The target was an anti-sigma factor antagonist from Alphaproteobacteria.

Target sequence: MNHNKRFSMKYAIDSTPEKIYITIEGRLTYTDYNTFNYITNAIGEYDNQQCVIDLAEVDFIDSAGLGMLLLARDKVSKNKGQIIIKSPQGQVNKMLELSKFDTIFLIER

Starting nanobody, numbered sequentially along the chain like the target: QVQLQESGGGLVQPGGSLRLSCAASGDISRIILMGWYRQSPGKQRELVATIGKVRGSKHVYSVKGRFTISRENAKNAWYLQMNSLKPEDTGVYYCHALLMRRGESWGQGTQVTVSS

Co-folded model of the target and the binder:
Amino acid sequence: MNHNKRFSMKYAIDSTPEKIYITIEGRLTYTDYNTFNYITNAIGEYDNQQCVIDLAEVDFIDSAGLGMLLLARDKVSKNKGQIIIKSPQGQVNKMLELSKFDTIFLIER
Amino acid sequence: QVQLQESGGGLVQPGGSLRLSCAASGDISRIILMGWYRQSPGKQRELVATIGKVRGSKHVYSVKGRFTISRENAKNAWYLQMNSLKPEDTGVYYCHALLMRRGESWGQGTQVTVSS
Repeated sequence: MNHNKRFSMKYAIDSTPEKIYITIEGRLTYTDYNTFNYITNAIGEYDNQQCVIDLAEVDFIDSAGLGMLLLARDKVSKNKGQIIIKSPQGQVNKMLELSKFDTIFLIER
Repeated sequence: QVQLQESGGGLVQPGGSLRLSCAASGDISRIILMGWYRQSPGKQRELVATIGKVRGSKHVYSVKGRFTISRENAKNAWYLQMNSLKPEDTGVYYCHALLMRRGESWGQGTQVTVSS
């Protein structure tokens, strides 16, 4: 089944109890809310889990998308985990900078 | 490999109830997150509900209040209780599992038809 239709962001999840690596492609906007909630449900299954959200292939994020990242961070922190945002590009990187996300996330560029 | 088999679909009148079941077999220790999707006529497949294998956290989408997800880990099974069914709930319902080390598994789908 192809989860990568226009009304769902494209994503891949590679998870162990110790680490969850999430790759997102395309857009992260308010229309992706249900798909992102599914991802965060996978994040919440283990304590002390490292969570990487790889944004290298995301070409657009809006304010709802930023809020979704904050929700993921809150869920990871509640479970004593660590969250890393990886490789934001172009407009996405600019939005993260303008929103001061470097002060509240570890961002690996 | 993880194999999923659905049961419990069928034809029901508006206001009725159905209980869908999903049984998992194979490499079941890889299952992280269990769920149900549906595809209504003319629409994209959509997430209906999820339940976590380890924590049992439940999430229900779009139909909150009418559908309930549950699990029996000892039986490698999870369920969707659908109450107060409406014609717009008509569609093919798929059970789904997210797997460790990347991957997912899908059932073949079971038809639910809500028709007066």

All structures and binding outcomes here were computed, and none was measured in an experiment.

## Step 1: Lys53 to Ala

The binder's Lys53, in CDR2, formed a backbone hydrogen bond to Glu45 in a target loop. With Ala there, the design ranked about level with the starting nanobody, which remained the current lead. The bond survived, suggesting that this position contributed mainly through its backbone.

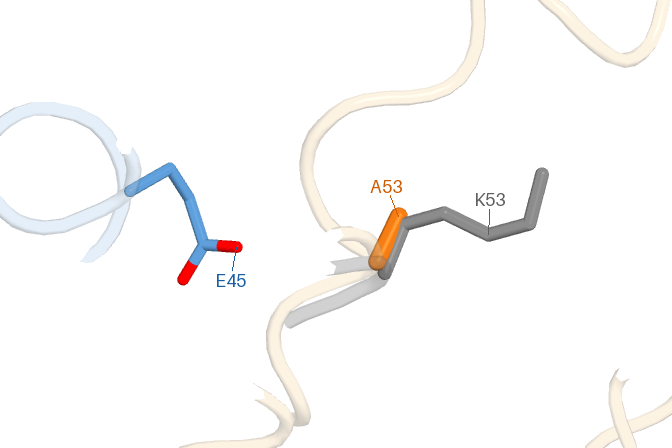
Lys53 to Ala is shown near target Glu45, with the old side chain gray, the new one orange and target residues blue. Here and below, any dashes link polar atoms that lie close in one sampled model; the text counts only contacts that most of the models share.

## Step 2: His59 to Pro

His59 in CDR2 rested against Asn41 on a target helix. Replacing it with Pro left computed binding essentially unchanged, and the edit was not kept. Pro made no steady target contact, and the binder's Tyr61 lost its hydrogen bond to Asn41. Neither contact seemed essential.

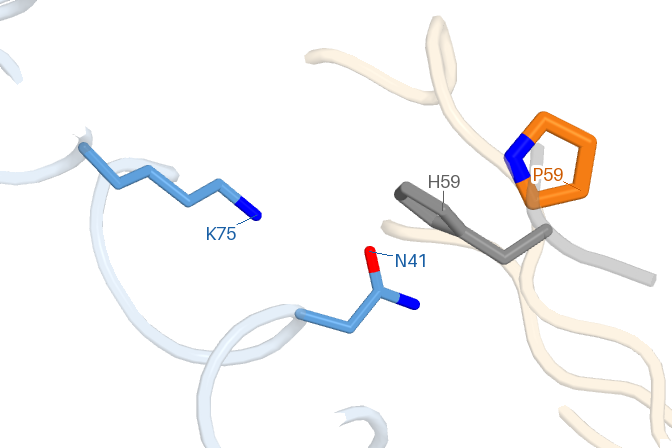
His59 to Pro is shown with target Asn41 and Lys75.

## Step 3: Arg55 to His and Met100 to Phe

Arg55 in CDR2 formed a salt bridge with target Asp47, hydrogen-bonded to Gly44, Glu45 and Asn79, and packed against Glu45. Met100 in CDR3 touched target Pro17.

The double variant ranked lower than the current lead. His55 kept only the Glu45 contacts, while Phe100 spread across target Ser15, Thr16, Pro17 and Tyr46. Losing arginine's reach and charge may have outweighed the extra packing, although the edits were not tested separately.

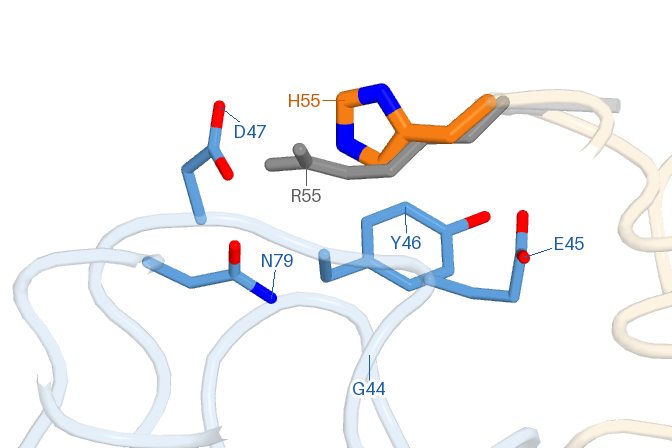
Arg55 to His is shown with target Gly44, Glu45, Tyr46, Asp47 and Asn79.

## Step 4: Leu33 to Gln

Leu33 in CDR1 lay against Tyr38 and Asn41 on the target helix. The Gln variant was a poorer predicted binder. It retained both contacts and added hydrogen bonds to the backbone of target Tyr38 and Ala42. Those bonds may not have repaid the cost of removing a polar amide from water.

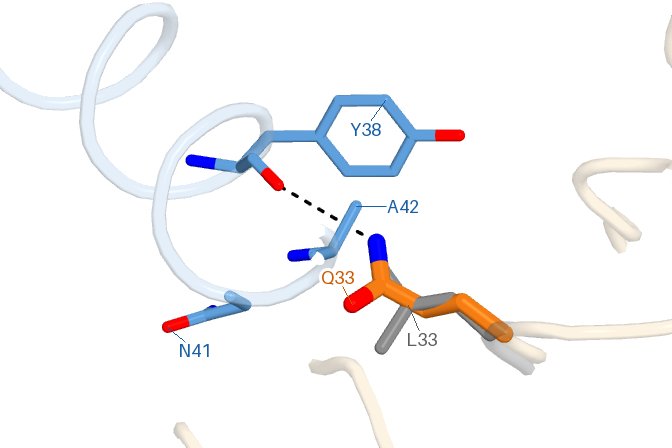
Leu33 to Gln is shown with target Tyr38, Asn41 and Ala42.

## Step 5: Leu98 to Ile and Met100 to Gln

In CDR3, Leu98 touched Ile13 on a target strand, and Met100 touched target Pro17. Computed binding went up with the two edits, and this design became the current lead.

The binder shifted on the target. Ile98 packed against target Tyr11 and Tyr38, and Gln100 hydrogen-bonded to the backbone of target Ser15. The binder's Ile32 moved from target Glu45 to Ile13, a better match for a hydrophobic side chain, and its Tyr37 reached target Tyr38. Improved nonpolar packing plausibly helped, but neither edit could be credited alone.

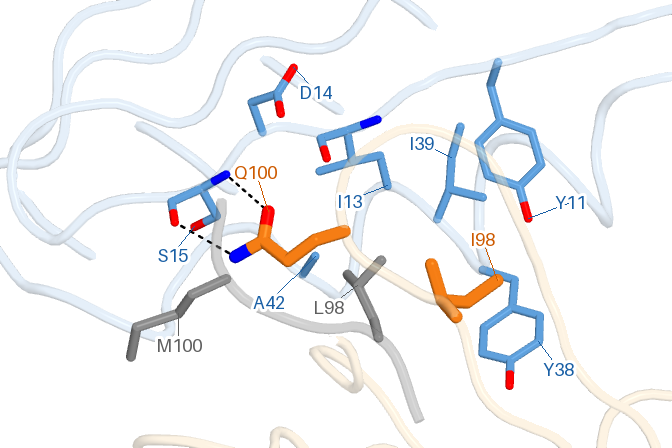
Leu98 to Ile and Met100 to Gln are shown with target Tyr11, Ile13, Ser15, Tyr38 and their neighbors.

## Step 6: Leu33 to Met and Val54 to Lys

Leu33 now contacted target Tyr38, Asn41 and Ala42. Val54 in CDR2 packed against target Glu45 and Tyr46, with a backbone hydrogen bond to Glu45.

This pair scored far below the current lead. Met33 preserved leucine's contacts, but Lys54 lost Tyr46 and hydrogen-bonded to target Gly44 in place of Glu45. The binder's Lys53 and Ser57 also lost their bonds to Glu45. Disruption of CDR2 was the likelier cause, though Met33 may have contributed.

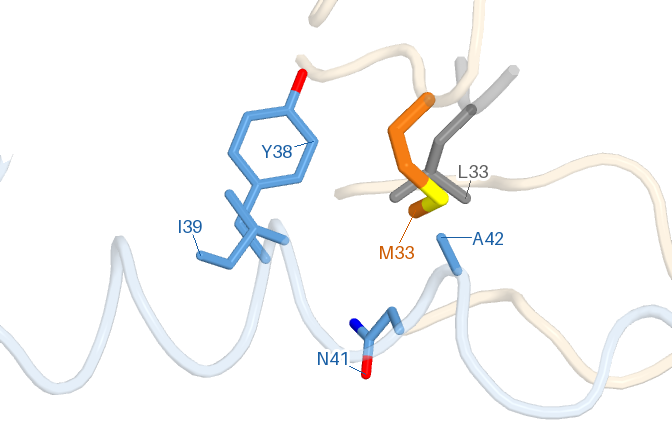
Leu33 to Met is shown with target Tyr38, Ile39, Asn41 and Ala42.

## Step 7: Thr50 to Phe

Thr50 in CDR2 touched target Tyr38 and hydrogen-bonded to target Asn41. The Phe variant ranked about the same, so the current lead stayed. The ring packed against both residues, perhaps making up for the lost hydrogen bond.

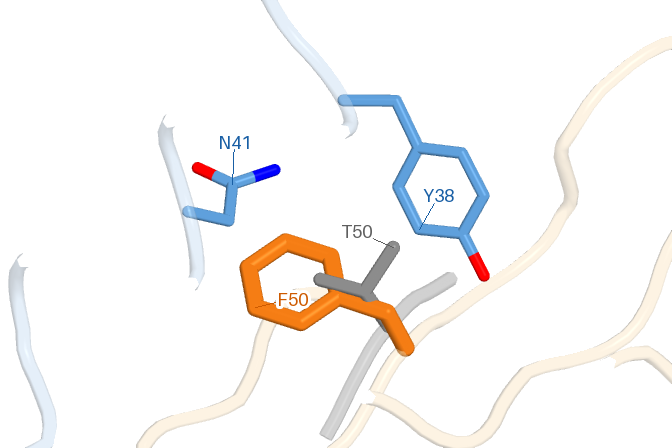
Thr50 to Phe is shown with target Tyr38 and Asn41.

## Step 8: Val54 to Leu and His96 to Glu

Val54 sat against target Glu45 and Tyr46, while His96 in CDR3 both packed against and hydrogen-bonded to target Tyr38. Together, the edits sent computed binding down.

Leu54 kept its backbone bond and the Tyr46 contact but no longer packed against Glu45. Glu96 made the same kinds of contact as histidine. A poorer fit at 54, or a charge partly buried beside an aromatic ring at 96, could have been responsible.

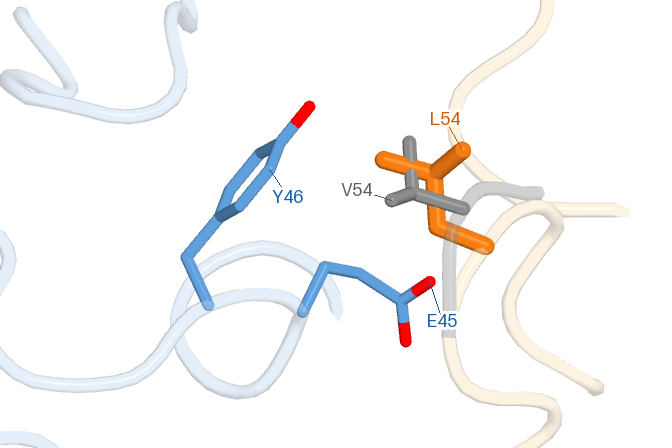
Val54 to Leu is shown with target Glu45 and Tyr46.

## Step 9: Gly52 to Asp and Ser57 to Ala

In CDR2, Gly52 only grazed target Glu45, whereas Ser57 hydrogen-bonded to the backbone of target Gly44 and twice to Glu45. The variant ranked far lower.

No reliable binding arrangement emerged, so its contacts could not be read. Asp would have brought bulk and negative charge close to Glu45, and Ala lacked serine's hydrogen-bonding hydroxyl. Either could have unsettled the loop.

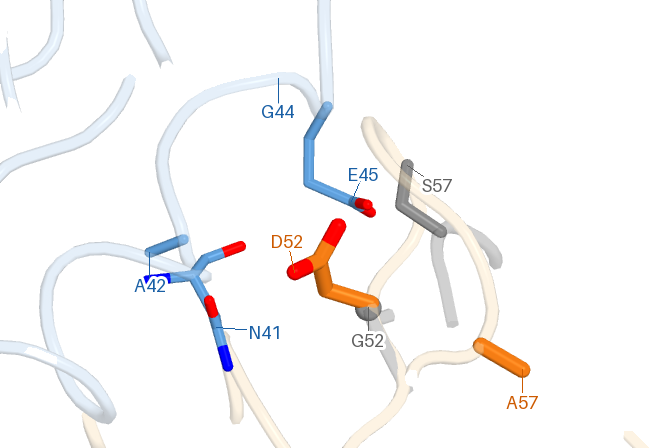
Gly52 to Asp and Ser57 to Ala are overlaid on the earlier design's pose, with target Asn41, Ala42, Gly44 and Glu45.

## Step 10: Ile32 to Val and Gly52 to Leu

Ile32 in CDR1 packed against target Ile13, and Gly52 lay at the edge of target Glu45. The result was a much poorer predicted binder, whose placement on the target was uncertain.

Both replacements of Gly52, one charged and one hydrophobic, had now accompanied this result. The loop may have needed glycine's small size or flexibility, but each variant carried a second edit, and the shorter Val32 could also have mattered here.

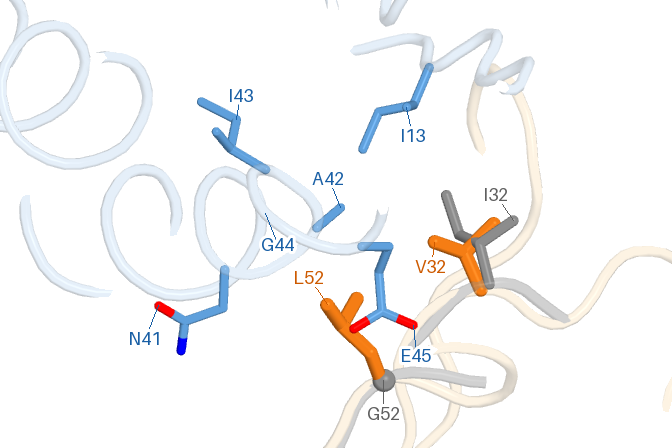
Ile32 to Val and Gly52 to Leu are overlaid on the earlier design's pose, with target Ile13 and the stretch from Asn41 to Glu45.

## Step 11: Val54 to Arg and Arg102 to Met

Val54 contacted target Glu45 and Tyr46. Arg102 in CDR3 formed a salt bridge with target Glu25 and a hydrogen bond to the backbone of target Tyr11. Computed binding fell sharply.

Arg54 kept valine's contacts and added a hydrogen bond, but the binder's Ser57 lost its bonds to Glu45. Met102 merely touched target Ala12. Polar contacts were thus lost in two loops, and either loss might explain the drop.

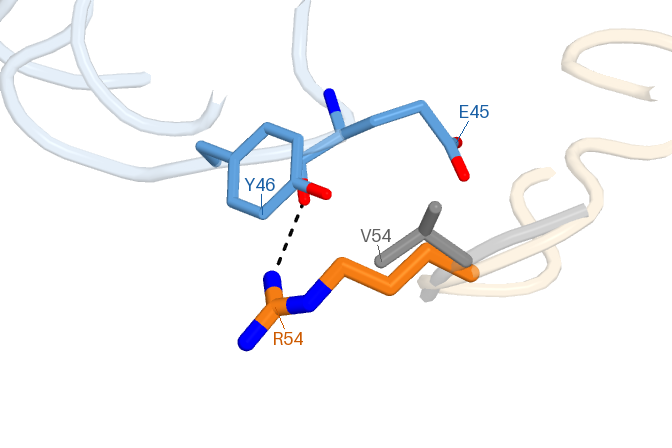
Val54 to Arg is shown with target Glu45 and Tyr46.

## Step 12: Arg55 to Asn

Arg55 still engaged target Gly44, Glu45, Asp47 and Asn79. With Asn as the only edit, the design scored far below the current lead and could not be placed confidently on the target. A short, neutral amide could not form the salt bridge with Asp47, which supported the idea that arginine's length and charge mattered.

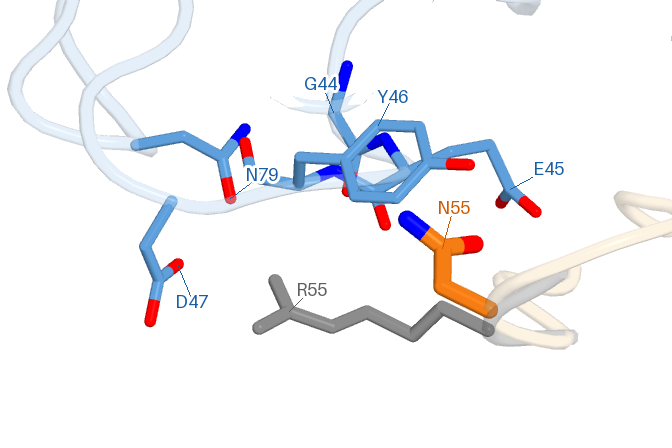
Arg55 to Asn is overlaid on the earlier design's pose, with target Gly44, Glu45, Tyr46, Asp47 and Asn79.

## Step 13: Val54 to Phe

Val54, nestled against target Glu45 and Tyr46, was next changed by itself. The Phe variant ranked much lower. It kept the backbone bond and the Tyr46 contact but lost packing against Glu45, and the binder's Arg102 lost its bond to target Tyr11.

These modest changes did not fully explain so large a drop. Still, every variant with a larger residue at 54 had ranked lower, suggesting a preference for compact valine.

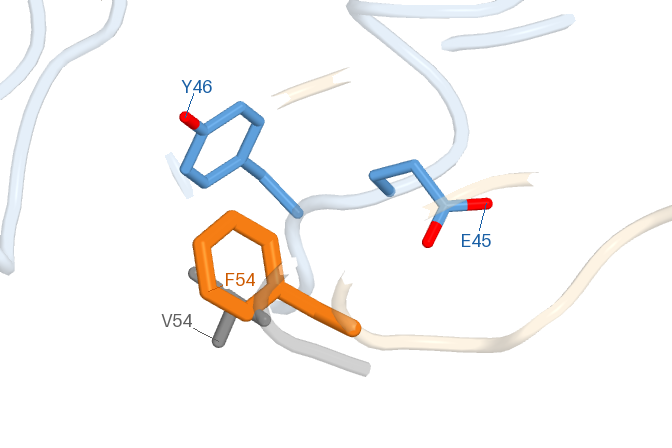
Val54 to Phe is shown with target Glu45 and Tyr46.

## Step 14: His96 to Val

His96 lay against target Tyr38 and hydrogen-bonded to it. Val made a better predicted binder, and the variant became the current lead, carrying Ile98 and Gln100 with it.

Val96 packed against target Phe7 as well as Tyr38. Tyr38 now hydrogen-bonded to the binder's backbone at Val96 and Gly35, and the framework residues Tyr37 and Leu47 gained contacts with target Asn34 and Asn37, respectively. A small hydrophobic side chain probably suited this aromatic patch better than His or Glu, letting Tyr38 settle against the backbone.

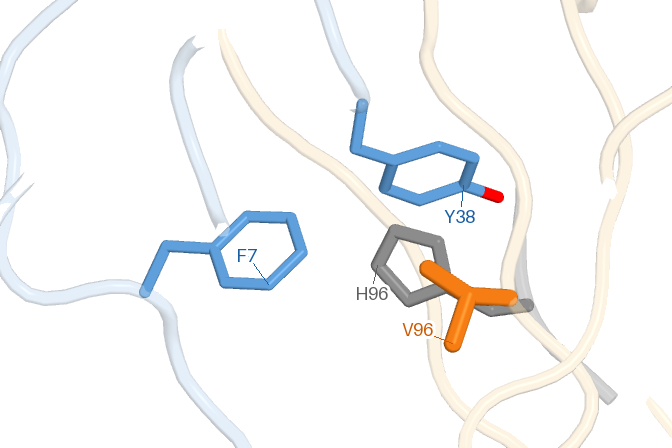
His96 to Val is shown with target Phe7 and Tyr38.

## Step 15: Arg55 to Gly

In the current lead, Arg55 contacted target Gly44 and Glu45 and paired with target Asp47. Removing its side chain brought computed binding down. Gly55 retained only the backbone bond to Glu45, and the neighboring Val54 lost its own Glu45 contacts. Arginine therefore appeared to steady the loop as well as supply a salt bridge.

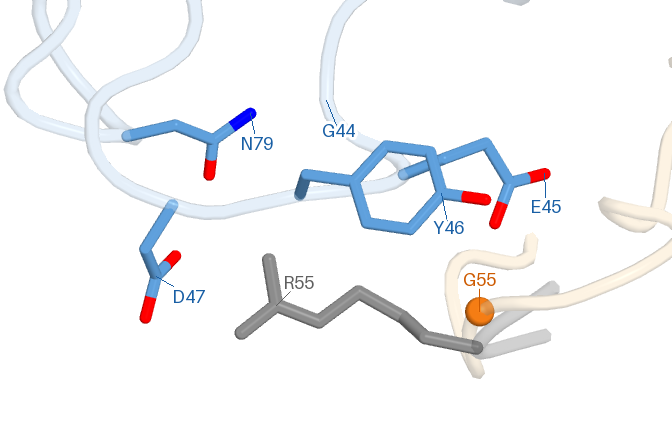
Arg55 to Gly is shown with target Gly44, Glu45, Tyr46, Asp47 and Asn79.

## Step 16: Ile32 to Met

Ile32 rested on target Ile13. The Met variant scored well below the current lead, a large drop. Met kept that contact and reached target Tyr46, but the binder's Tyr37, Leu47 and Lys53 each lost a contact. The longer, more flexible side chain may have nudged the binder out of its best position.

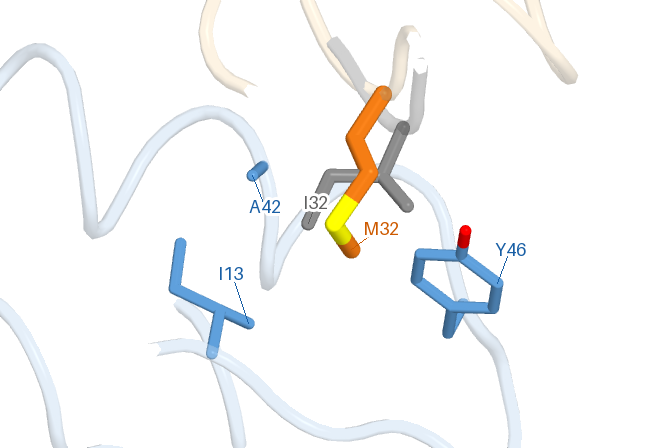
Ile32 to Met is shown with target Ile13, Ala42 and Tyr46.

## Step 17: Glu104 to Tyr

Glu104 in CDR3 packed against target Phe7 and hydrogen-bonded to its backbone and to target Tyr11. With Tyr, the design ranked far lower.

The new ring kept a bond to Tyr11 and packed against Tyr11 and Tyr38, but left Phe7. The binder's Tyr37 also lost Phe7, and its Gly35 lost the bond to Tyr38. The bulky ring probably disturbed an aromatic cluster that already fitted well.

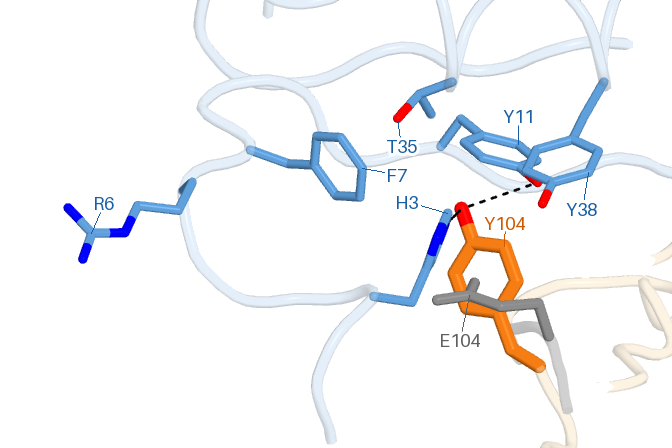
Glu104 to Tyr is shown with target Phe7, Tyr11, Tyr38 and nearby residues.

## What the target wants from a binder

The best design came from step 14 and combined His96 to Val, Leu98 to Ile and Met100 to Gln. It ranked far higher than the start, with a confidently predicted interface.

Final sequence: QVQLQESGGGLVQPGGSLRLSCAASGDISRIILMGWYRQSPGKQRELVATIGKVRGSKHVYSVKGRFTISRENAKNAWYLQMNSLKPEDTGVYYCVAILQRRGESWGQGTQVTVSS

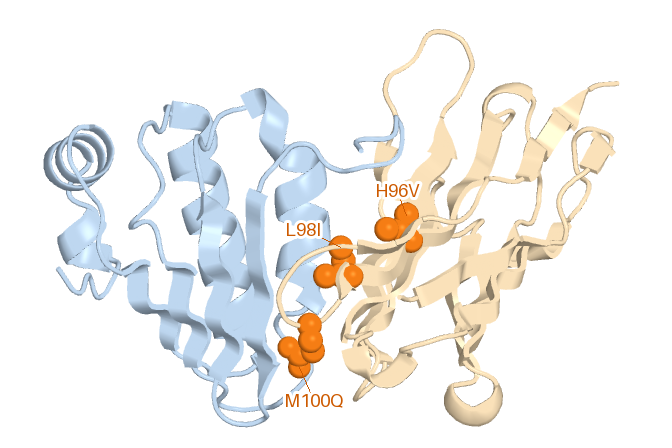
The final complex is shown with the target pale blue, the binder pale orange and the side chains that differ from the start as orange spheres.

The predictions favored compact hydrophobic side chains against target Phe7, Tyr11, Ile13 and Tyr38, supplied by the binder's Ile32, Leu33, Val96 and Ile98. Around this patch they favored polar partners, with binder Glu104 bonding to target Phe7 and Tyr11. Binder Gln100 at target Ser15 and Arg102 at target Glu25 fitted that pattern, though neither was tested alone.

At the target's Gly44 to Asp47 loop, the predictions favored a long, positively charged Arg55 and a small Val54 in CDR2. Paired edits also argued for keeping Gly52 and the hydroxyl of Ser57. Binder positions 50, 53 and 59 tolerated the one substitution tried at each.

The changes to avoid, by these predictions, were shortening Arg55, enlarging position 54, and placing Gln at 33, Met at 32 or Tyr at 104. Added contacts did not reliably raise computed binding, especially when neighboring residues lost theirs.